# Tuning an antibody Fv against an EthD domain protein

The target is an EthD domain-containing protein from the leotiomyceta fungi, possibly just one domain of it. The site is a mostly helical surface mixing hydrophobic and charged side chains.

Target sequence: MESQQLLALTICGYKKSDISEEDYRHYMTKVHAPLVAGLMEKYGFVSWNMTHNTSATRPEMAKLYDPQFANVADYDAIVQIVFKDVDDFVRMKADPHFMKSVTPDHEKFADTKRSKYVTHLREE

Starting Fv: VH: EVQLQQSGGELAKPGASVKMSCKSSGYTFTDYKVHWAKQAAGAGLEWIGYIVFQNGYTAYNAAFKGKATLAADKSSSTAYMAAAALTSEDSAVYYCARDDQNDDVYWGQGTTLTVSS VL: DVLMTQAPLTLPVSLGDQASISCRSSQALEDVNGVTYLEWYLQKPGQSPALLIYKVSERASGVPDRFSGSGSGTDFTLKISRVEAEDLGVYYCFQESVDSSTFGGGTKLEIK

In silico complex, binder last:
Amino acid sequence: MESQQLLALTICGYKKSDISEEDYRHYMTKVHAPLVAGLMEKYGFVSWNMTHNTSATRPEMAKLYDPQFANVADYDAIVQIVFKDVDDFVRMKADPHFMKSVTPDHEKFADTKRSKYVTHLREE
Amino acid sequence: EVQLQQSGGELAKPGASVKMSCKSSGYTFTDYKVHWAKQAAGAGLEWIGYIVFQNGYTAYNAAFKGKATLAADKSSSTAYMAAAALTSEDSAVYYCARDDQNDDVYWGQGTTLTVSS
Amino acid sequence: DVLMTQAPLTLPVSLGDQASISCRSSQALEDVNGVTYLEWYLQKPGQSPALLIYKVSERASGVPDRFSGSGSGTDFTLKISRVEAEDLGVYYCFQESVDSSTFGGGTKLEIK
């Protein structure tokens, strides 16, 4: 089987200090994600997912503890976007919807100065 | 506040080339587009193209492909438009406009290009 | 390419009148998640253009509430509820997309 080699952008994000984790999750899932959905279709992105680190889930990491697992990350959310070509993402970033609607919306829920980004190869 | 300063007026002969500049002042921490537009005397605005300032991505009006070339110099906060093979039809005022992500748009004062034999 | 047609070309008014300017696109403008990137600009005599309206109906910072924008699909309208002397000039609609953007031909608002 010949499969297309895919790339992923992983976004490790933090909520704004002045909102609750419940409001952060709600905004990301019910407001921000729908705002971006048309771009994902327009530019042919393969898939995306979002996971949240909550006050309910953070203690579960302690159950996994051993010295090898000592360096626990503290991101509030992880979003991974999968695409065929980084140039599709570059073109999407120039879309007026991304620049004028999506980008400003990040400031309503995210501490964007703390966000970390990586583009990496998706292994099947 | 963001202000755009465009280079001074140009007088050119047919067949020459010109390079205009558009320098942005003010604080910038996000990416933005710089659009270019042409306004011939007595005419309306005609869109030339844009450049995304930080990554250099460009798009052009088909009518200006091969005529205009857009570039950006991040170190000087300056966008450029070059126009080649000038004719009298290229005589116009050329504007740059900075299109920020917060729905603010700032216009330069315009650069007058006169092409005459 | 999307063509943008404005009407009327020239709009003579008396101060205090309501003015209405139309902008029609040759095809439905892109609607990404319910948002259309259609703008209105005013170019006053001897000046550079300035943004009035973005996203069809949102007023730019500092623009008085006598300016309003509306429309969808192919038909868009700018209204001025009470024309003042500072409103005189040429109005342009502008559609924006990733690949190309288009100005309308302009509508000159002038005193009767």

All structures and binding effects here are computed, not measured, so they may be mistaken. H: and L: mark the binder's heavy and light chains, target residues have no prefix, and numbering is sequential along each chain. Each round mutates the working design, the best so far, which stays unchanged unless noted.

## Round 1: H:D99I and L:Y37L

H:D99 forms a salt bridge with K100, while L:Y37 lies against P96, H97 and K100 and hydrogen-bonds to H97 and S101. In this variant, predicted recognition of the target is poorer than in the working design.

H:I99 makes no lasting contact, and L:L37 reaches only P96. Either loss of polar contacts could be responsible.

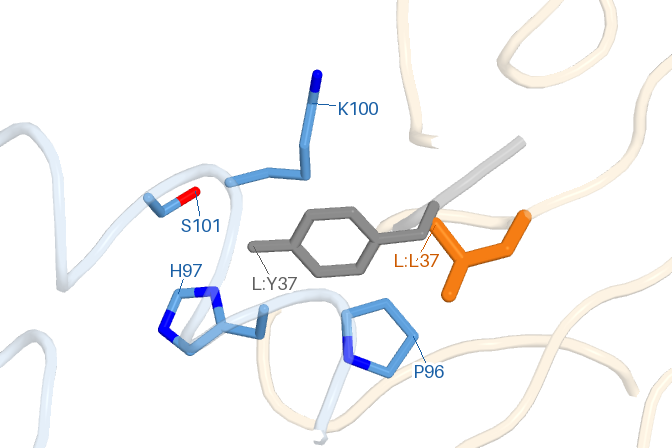
L:Y37L beside P96, H97, K100 and S101, with the old side chain gray, the new one orange and target residues blue. These views use one predicted model apiece and draw its polar contacts as dashes; only those that persist from model to model count as bonds in the text.

## Round 2: L:Y37D

Now only L:Y37, the partner of H97 and S101, changes. Under L:Y37D, modelled affinity moves downward.

Aspartate also keeps only P96. Polarity alone seems insufficient without a ring to cover the surface and carry the hydroxyl to its partners.

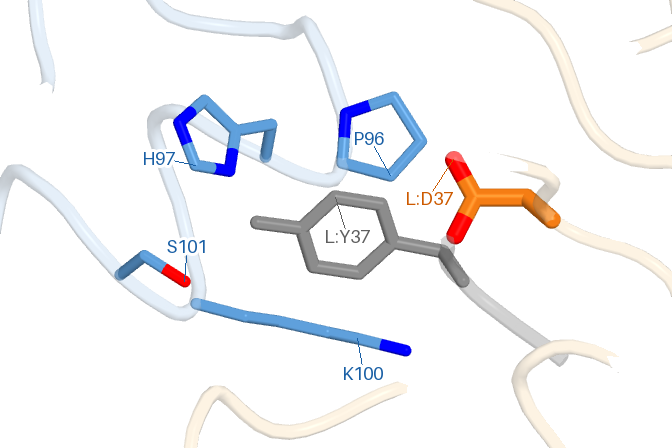
L:Y37D with P96, H97, K100 and S101.

## Round 3: H:V52W and L:E39Y

H:V52 rests on A94, and L:E39 pairs with K100. Against the working design, this combination likely loses on predicted binding.

H:W52 adds K93 and M99, while L:Y39 replaces the salt bridge with a hydrogen bond. Hydrogen bonds to G38 and S101 disappear elsewhere, so the extra bulk may disturb the fit.

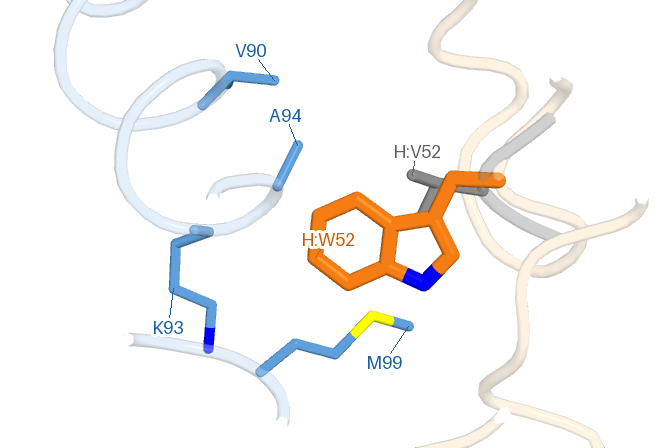
H:V52W with V90, K93, A94 and M99.

## Round 4: H:Y57D and L:K55R

H:Y57 covers V90, R91 and A94, and L:K55 hydrogen-bonds to S101 and the K100 backbone. With these mutations, the Fv is expected to bind far less strongly.

H:D57 retains only V90, L:R55 just grazes S101, and the pose shifts. Weakening an anchor on each chain probably unseats the binder.

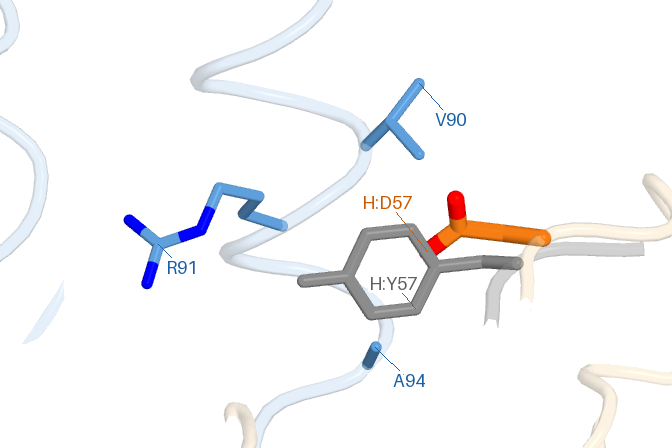
H:Y57D with V90, R91 and A94.

## Round 5: H:F29Y and H:K33Y

H:F29 has no stable contact, while H:K33 touches A94 and M99 and hydrogen-bonds to the A94 backbone. The double substitution enhances predicted affinity, and both mutations join the working design.

H:Y33 keeps those contacts, adds a hydrogen bond to the D95 backbone and leans on K100, which also gains a salt bridge from H:D103. H:Y29 stays unengaged, making H:Y33 the likelier contributor, though this round cannot separate them.

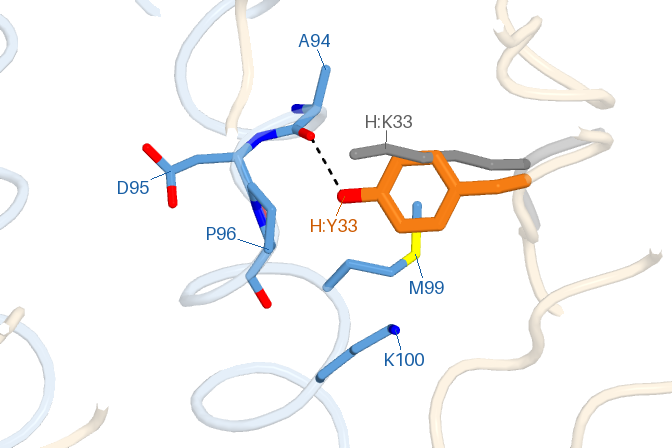
H:K33Y with A94, D95, M99 and K100.

## Round 6: H:Y33S

H:Y33 spans A94, D95, M99 and K100. Under H:Y33S, computed affinity goes down.

Serine merely brushes M99, and the H:D103 salt bridge goes. A hydroxyl on so short a side chain apparently cannot reach the target backbone.

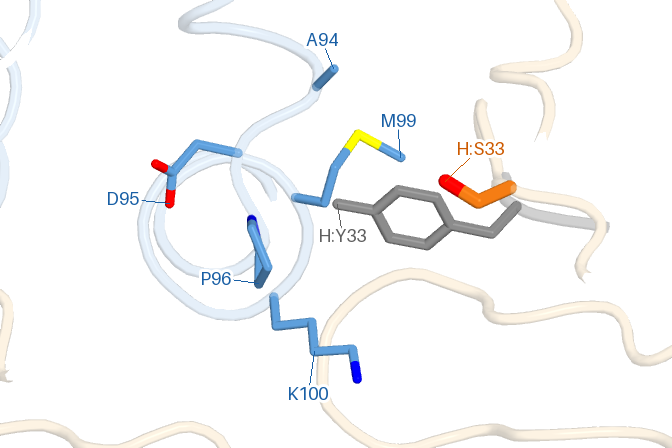
H:Y33S with A94, D95, M99 and K100.

## Round 7: H:Y33I and H:Y50I

H:Y33 bonds to the A94 and D95 backbone, whereas H:Y50 only skims A94. In this variant, modelled recognition is poorer than in the working design.

H:I33 still touches A94 and M99 but cannot form those bonds, and H:I50 remains marginal. This suggests hydrophobic contact alone does not replace tyrosine.

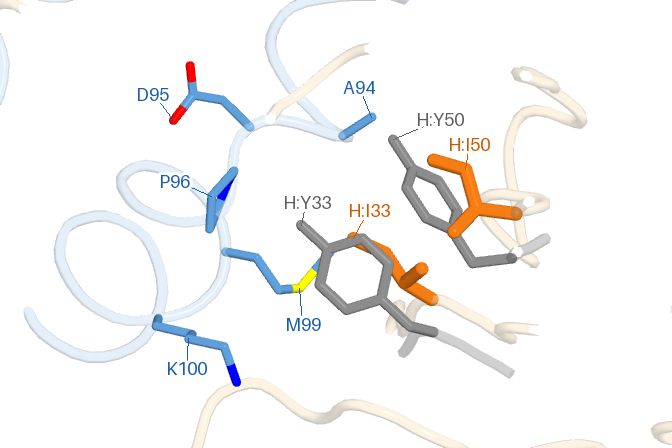
H:Y33I and H:Y50I with A94, D95, M99 and K100.

## Round 8: L:N33Q and L:S97G

L:N33 touches L35 and hydrogen-bonds to the P34 and G38 backbone, while L:S97 hardly reaches P96. Under these mutations, predicted affinity barely moves.

L:Q33 bonds to the P34 and L35 backbone and meets H97, and L:G97 stays peripheral. One amide seems to stand in for the other. Neither mutation is kept.

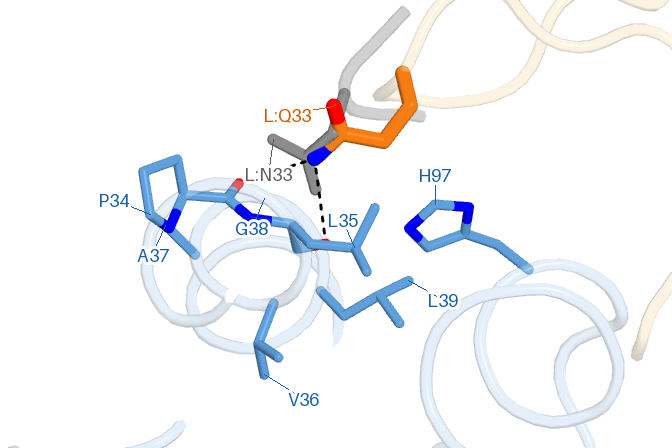
L:N33Q with P34, L35, G38 and H97.

## Round 9: H:Y33S and L:Y37N

Together, H:Y33 and L:Y37 grip the stretch from A94 to S101. Against the working design, this pair likely loses heavily on computed binding.

No reliable pose emerges, so new contacts cannot be assigned. Removing both rings plausibly leaves too little to hold that stretch.

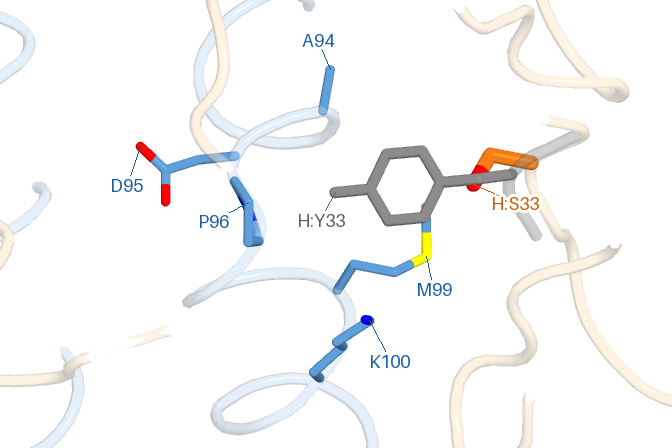
H:Y33S, laid onto the earlier design's pose, with A94, D95, M99 and K100.

## Round 10: H:Y57R and L:V98H

H:Y57 and L:V98 both sit against R91 and A94, and L:V98 also meets D95. Mutated this way, the Fv is predicted to bind much less strongly.

H:R57 puts positive charge beside R91, and L:H98 keeps only D95. Repulsion and lost packing on A94 may both contribute.

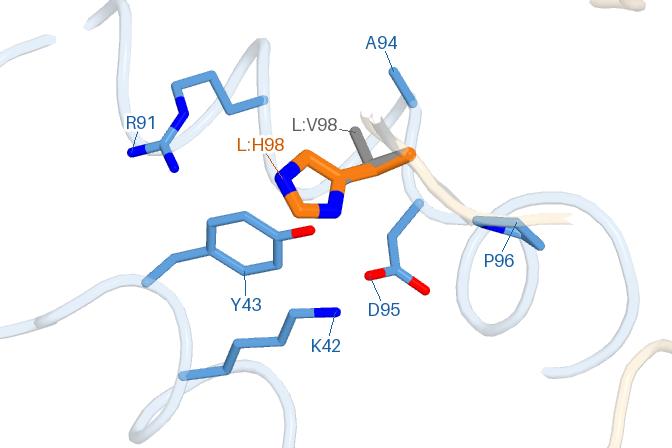
L:V98H with R91, A94 and D95.

## Round 11: H:Y33N and L:K55N

Both residues bond to target backbone, H:Y33 at A94 and D95 and L:K55 at K100. The double substitution sharply reduces modelled affinity.

H:N33 touches only M99, and L:N55 has no steady partner. Asparagine is probably too short for either job.

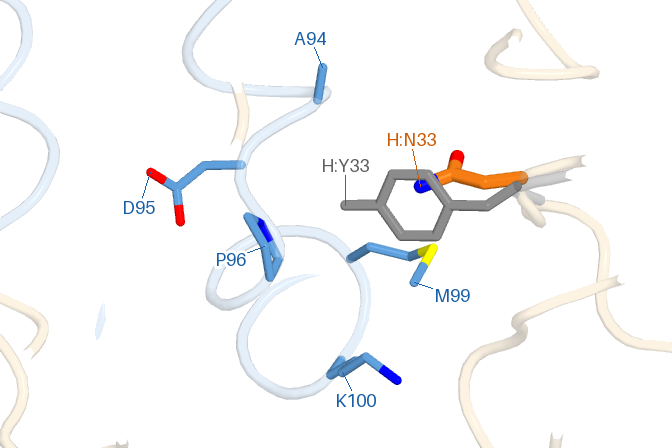
H:Y33N with A94, D95, M99 and K100.

## Round 12: H:V52S

H:V52 makes a small hydrophobic contact with A94. Under H:V52S, expected affinity goes down.

Serine leaves A94 and scarcely meets M99. The alanine's methyl group presumably prefers a nonpolar neighbor.

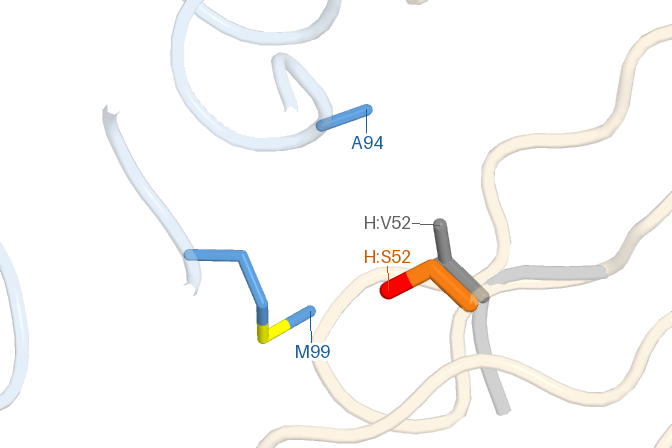
H:V52S with A94 and M99.

## Round 13: H:Y57D

H:Y57, lying on R91 and A94, now changes alone. In this variant, predicted recognition is far poorer than in the working design.

The complex has no dependable pose, so the mutation is damaging even without L:K55R. A charge complementary to R91 apparently cannot replace the ring's broad surface.

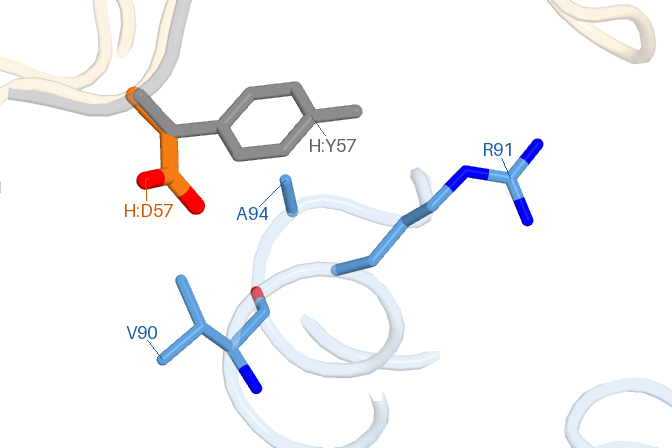
H:Y57D, laid onto the earlier design's pose, with V90, R91 and A94.

## Round 14: H:D103N and L:E96L

Both acids form salt bridges with K100, and L:E96 also touches P96. Under these mutations, computed affinity moves upward, and both are carried forward.

H:N103 hydrogen-bonds to K100, as does the H:D100 backbone, while L:L96 rests on P96. K100 may have had more acids around it than it could compensate, and leucine should suit proline's nonpolar ring. Neither effect is isolated.

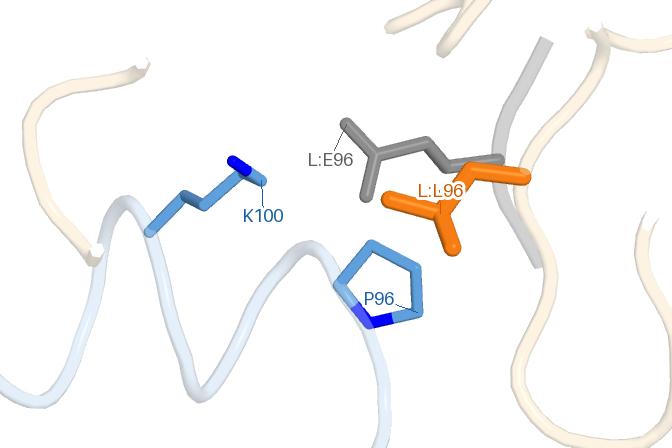
L:E96L with P96 and K100.

## Round 15: H:Y29S and H:D31N

H:Y29 has no persistent contact, and H:D31 now touches M99. Against the working design, this pair likely ties on predicted binding.

H:S29 is also unengaged and H:N31 keeps M99, suggesting that contact needs no charge. Neither mutation is kept.

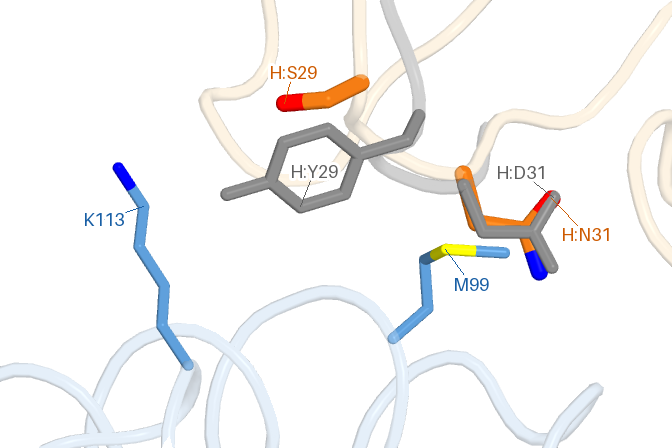
H:D31N and H:Y29S with M99 and K113.

## Round 16: H:Q54F

H:Q54, in CDR-H2, has no lasting target contact. With H:Q54F, the Fv is expected to bind more strongly, and the mutation is kept.

H:F54 has no steady partner either, so its own contacts do not explain the gain. H:Y29 now hydrogen-bonds to T112 and meets K113, and H:T30 reaches T103, hinting at an indirect adjustment of CDR-H1.

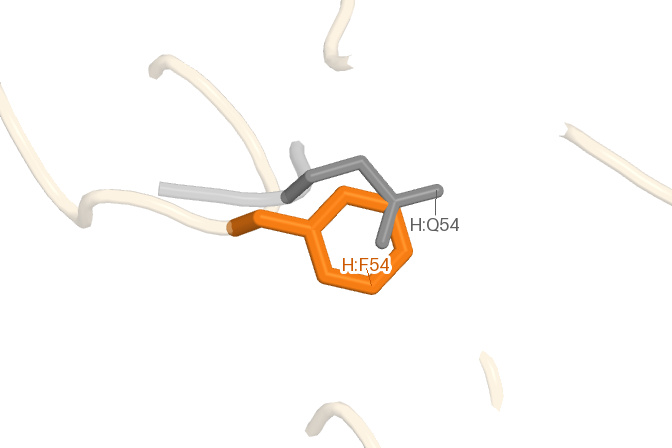
H:Q54F, with no target residue close enough to draw.

## The resulting design and what the target wants

The best design comes from round 16 and carries H:F29Y, H:K33Y, H:Q54F, H:D103N and L:E96L. Its predicted binding is far better than the starting Fv's, with a confidently modelled interface.

Final Fv: VH: EVQLQQSGGELAKPGASVKMSCKSSGYTYTDYYVHWAKQAAGAGLEWIGYIVFFNGYTAYNAAFKGKATLAADKSSSTAYMAAAALTSEDSAVYYCARDDQNNDVYWGQGTTLTVSS VL: DVLMTQAPLTLPVSLGDQASISCRSSQALEDVNGVTYLEWYLQKPGQSPALLIYKVSERASGVPDRFSGSGSGTDFTLKISRVEAEDLGVYYCFQLSVDSSTFGGGTKLEIK

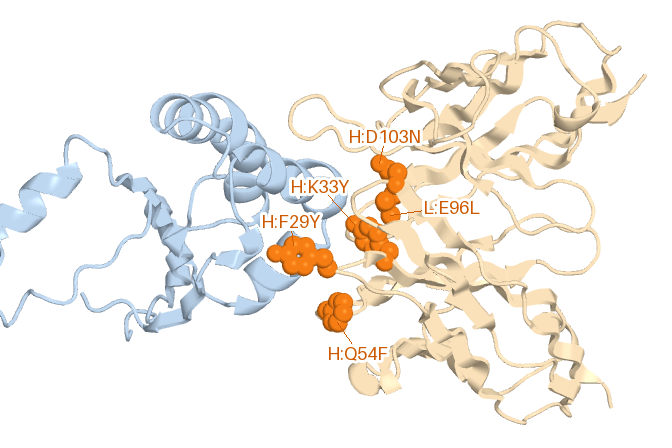
The final complex, with the target pale blue, the binder pale orange and mutated side chains as orange spheres.

The predictions favor tyrosines that combine packing with hydrogen bonding: H:Y33 on A94 and M99, H:Y57 across V90, R91 and A94, and L:Y37 on P96, H97, K100 and S101. Modest nonpolar residues fill in around them, with H:V52 and L:V98 at A94 and L:L96 at P96.

Around K100, the favored arrangement is a salt bridge from H:D99 plus hydrogen bonds from H:N103 and L:K55. Either amide appears acceptable at L:33, and phenylalanine is favored at H:54, probably indirectly.

The predictions argue against shrinking the three central tyrosines, placing either charge at H:57, or using serine at H:52. Replacing H:D99, L:K55 or L:V98, or adding bulk at H:52 and L:39, also looks risky, although those changes appear only in pairs.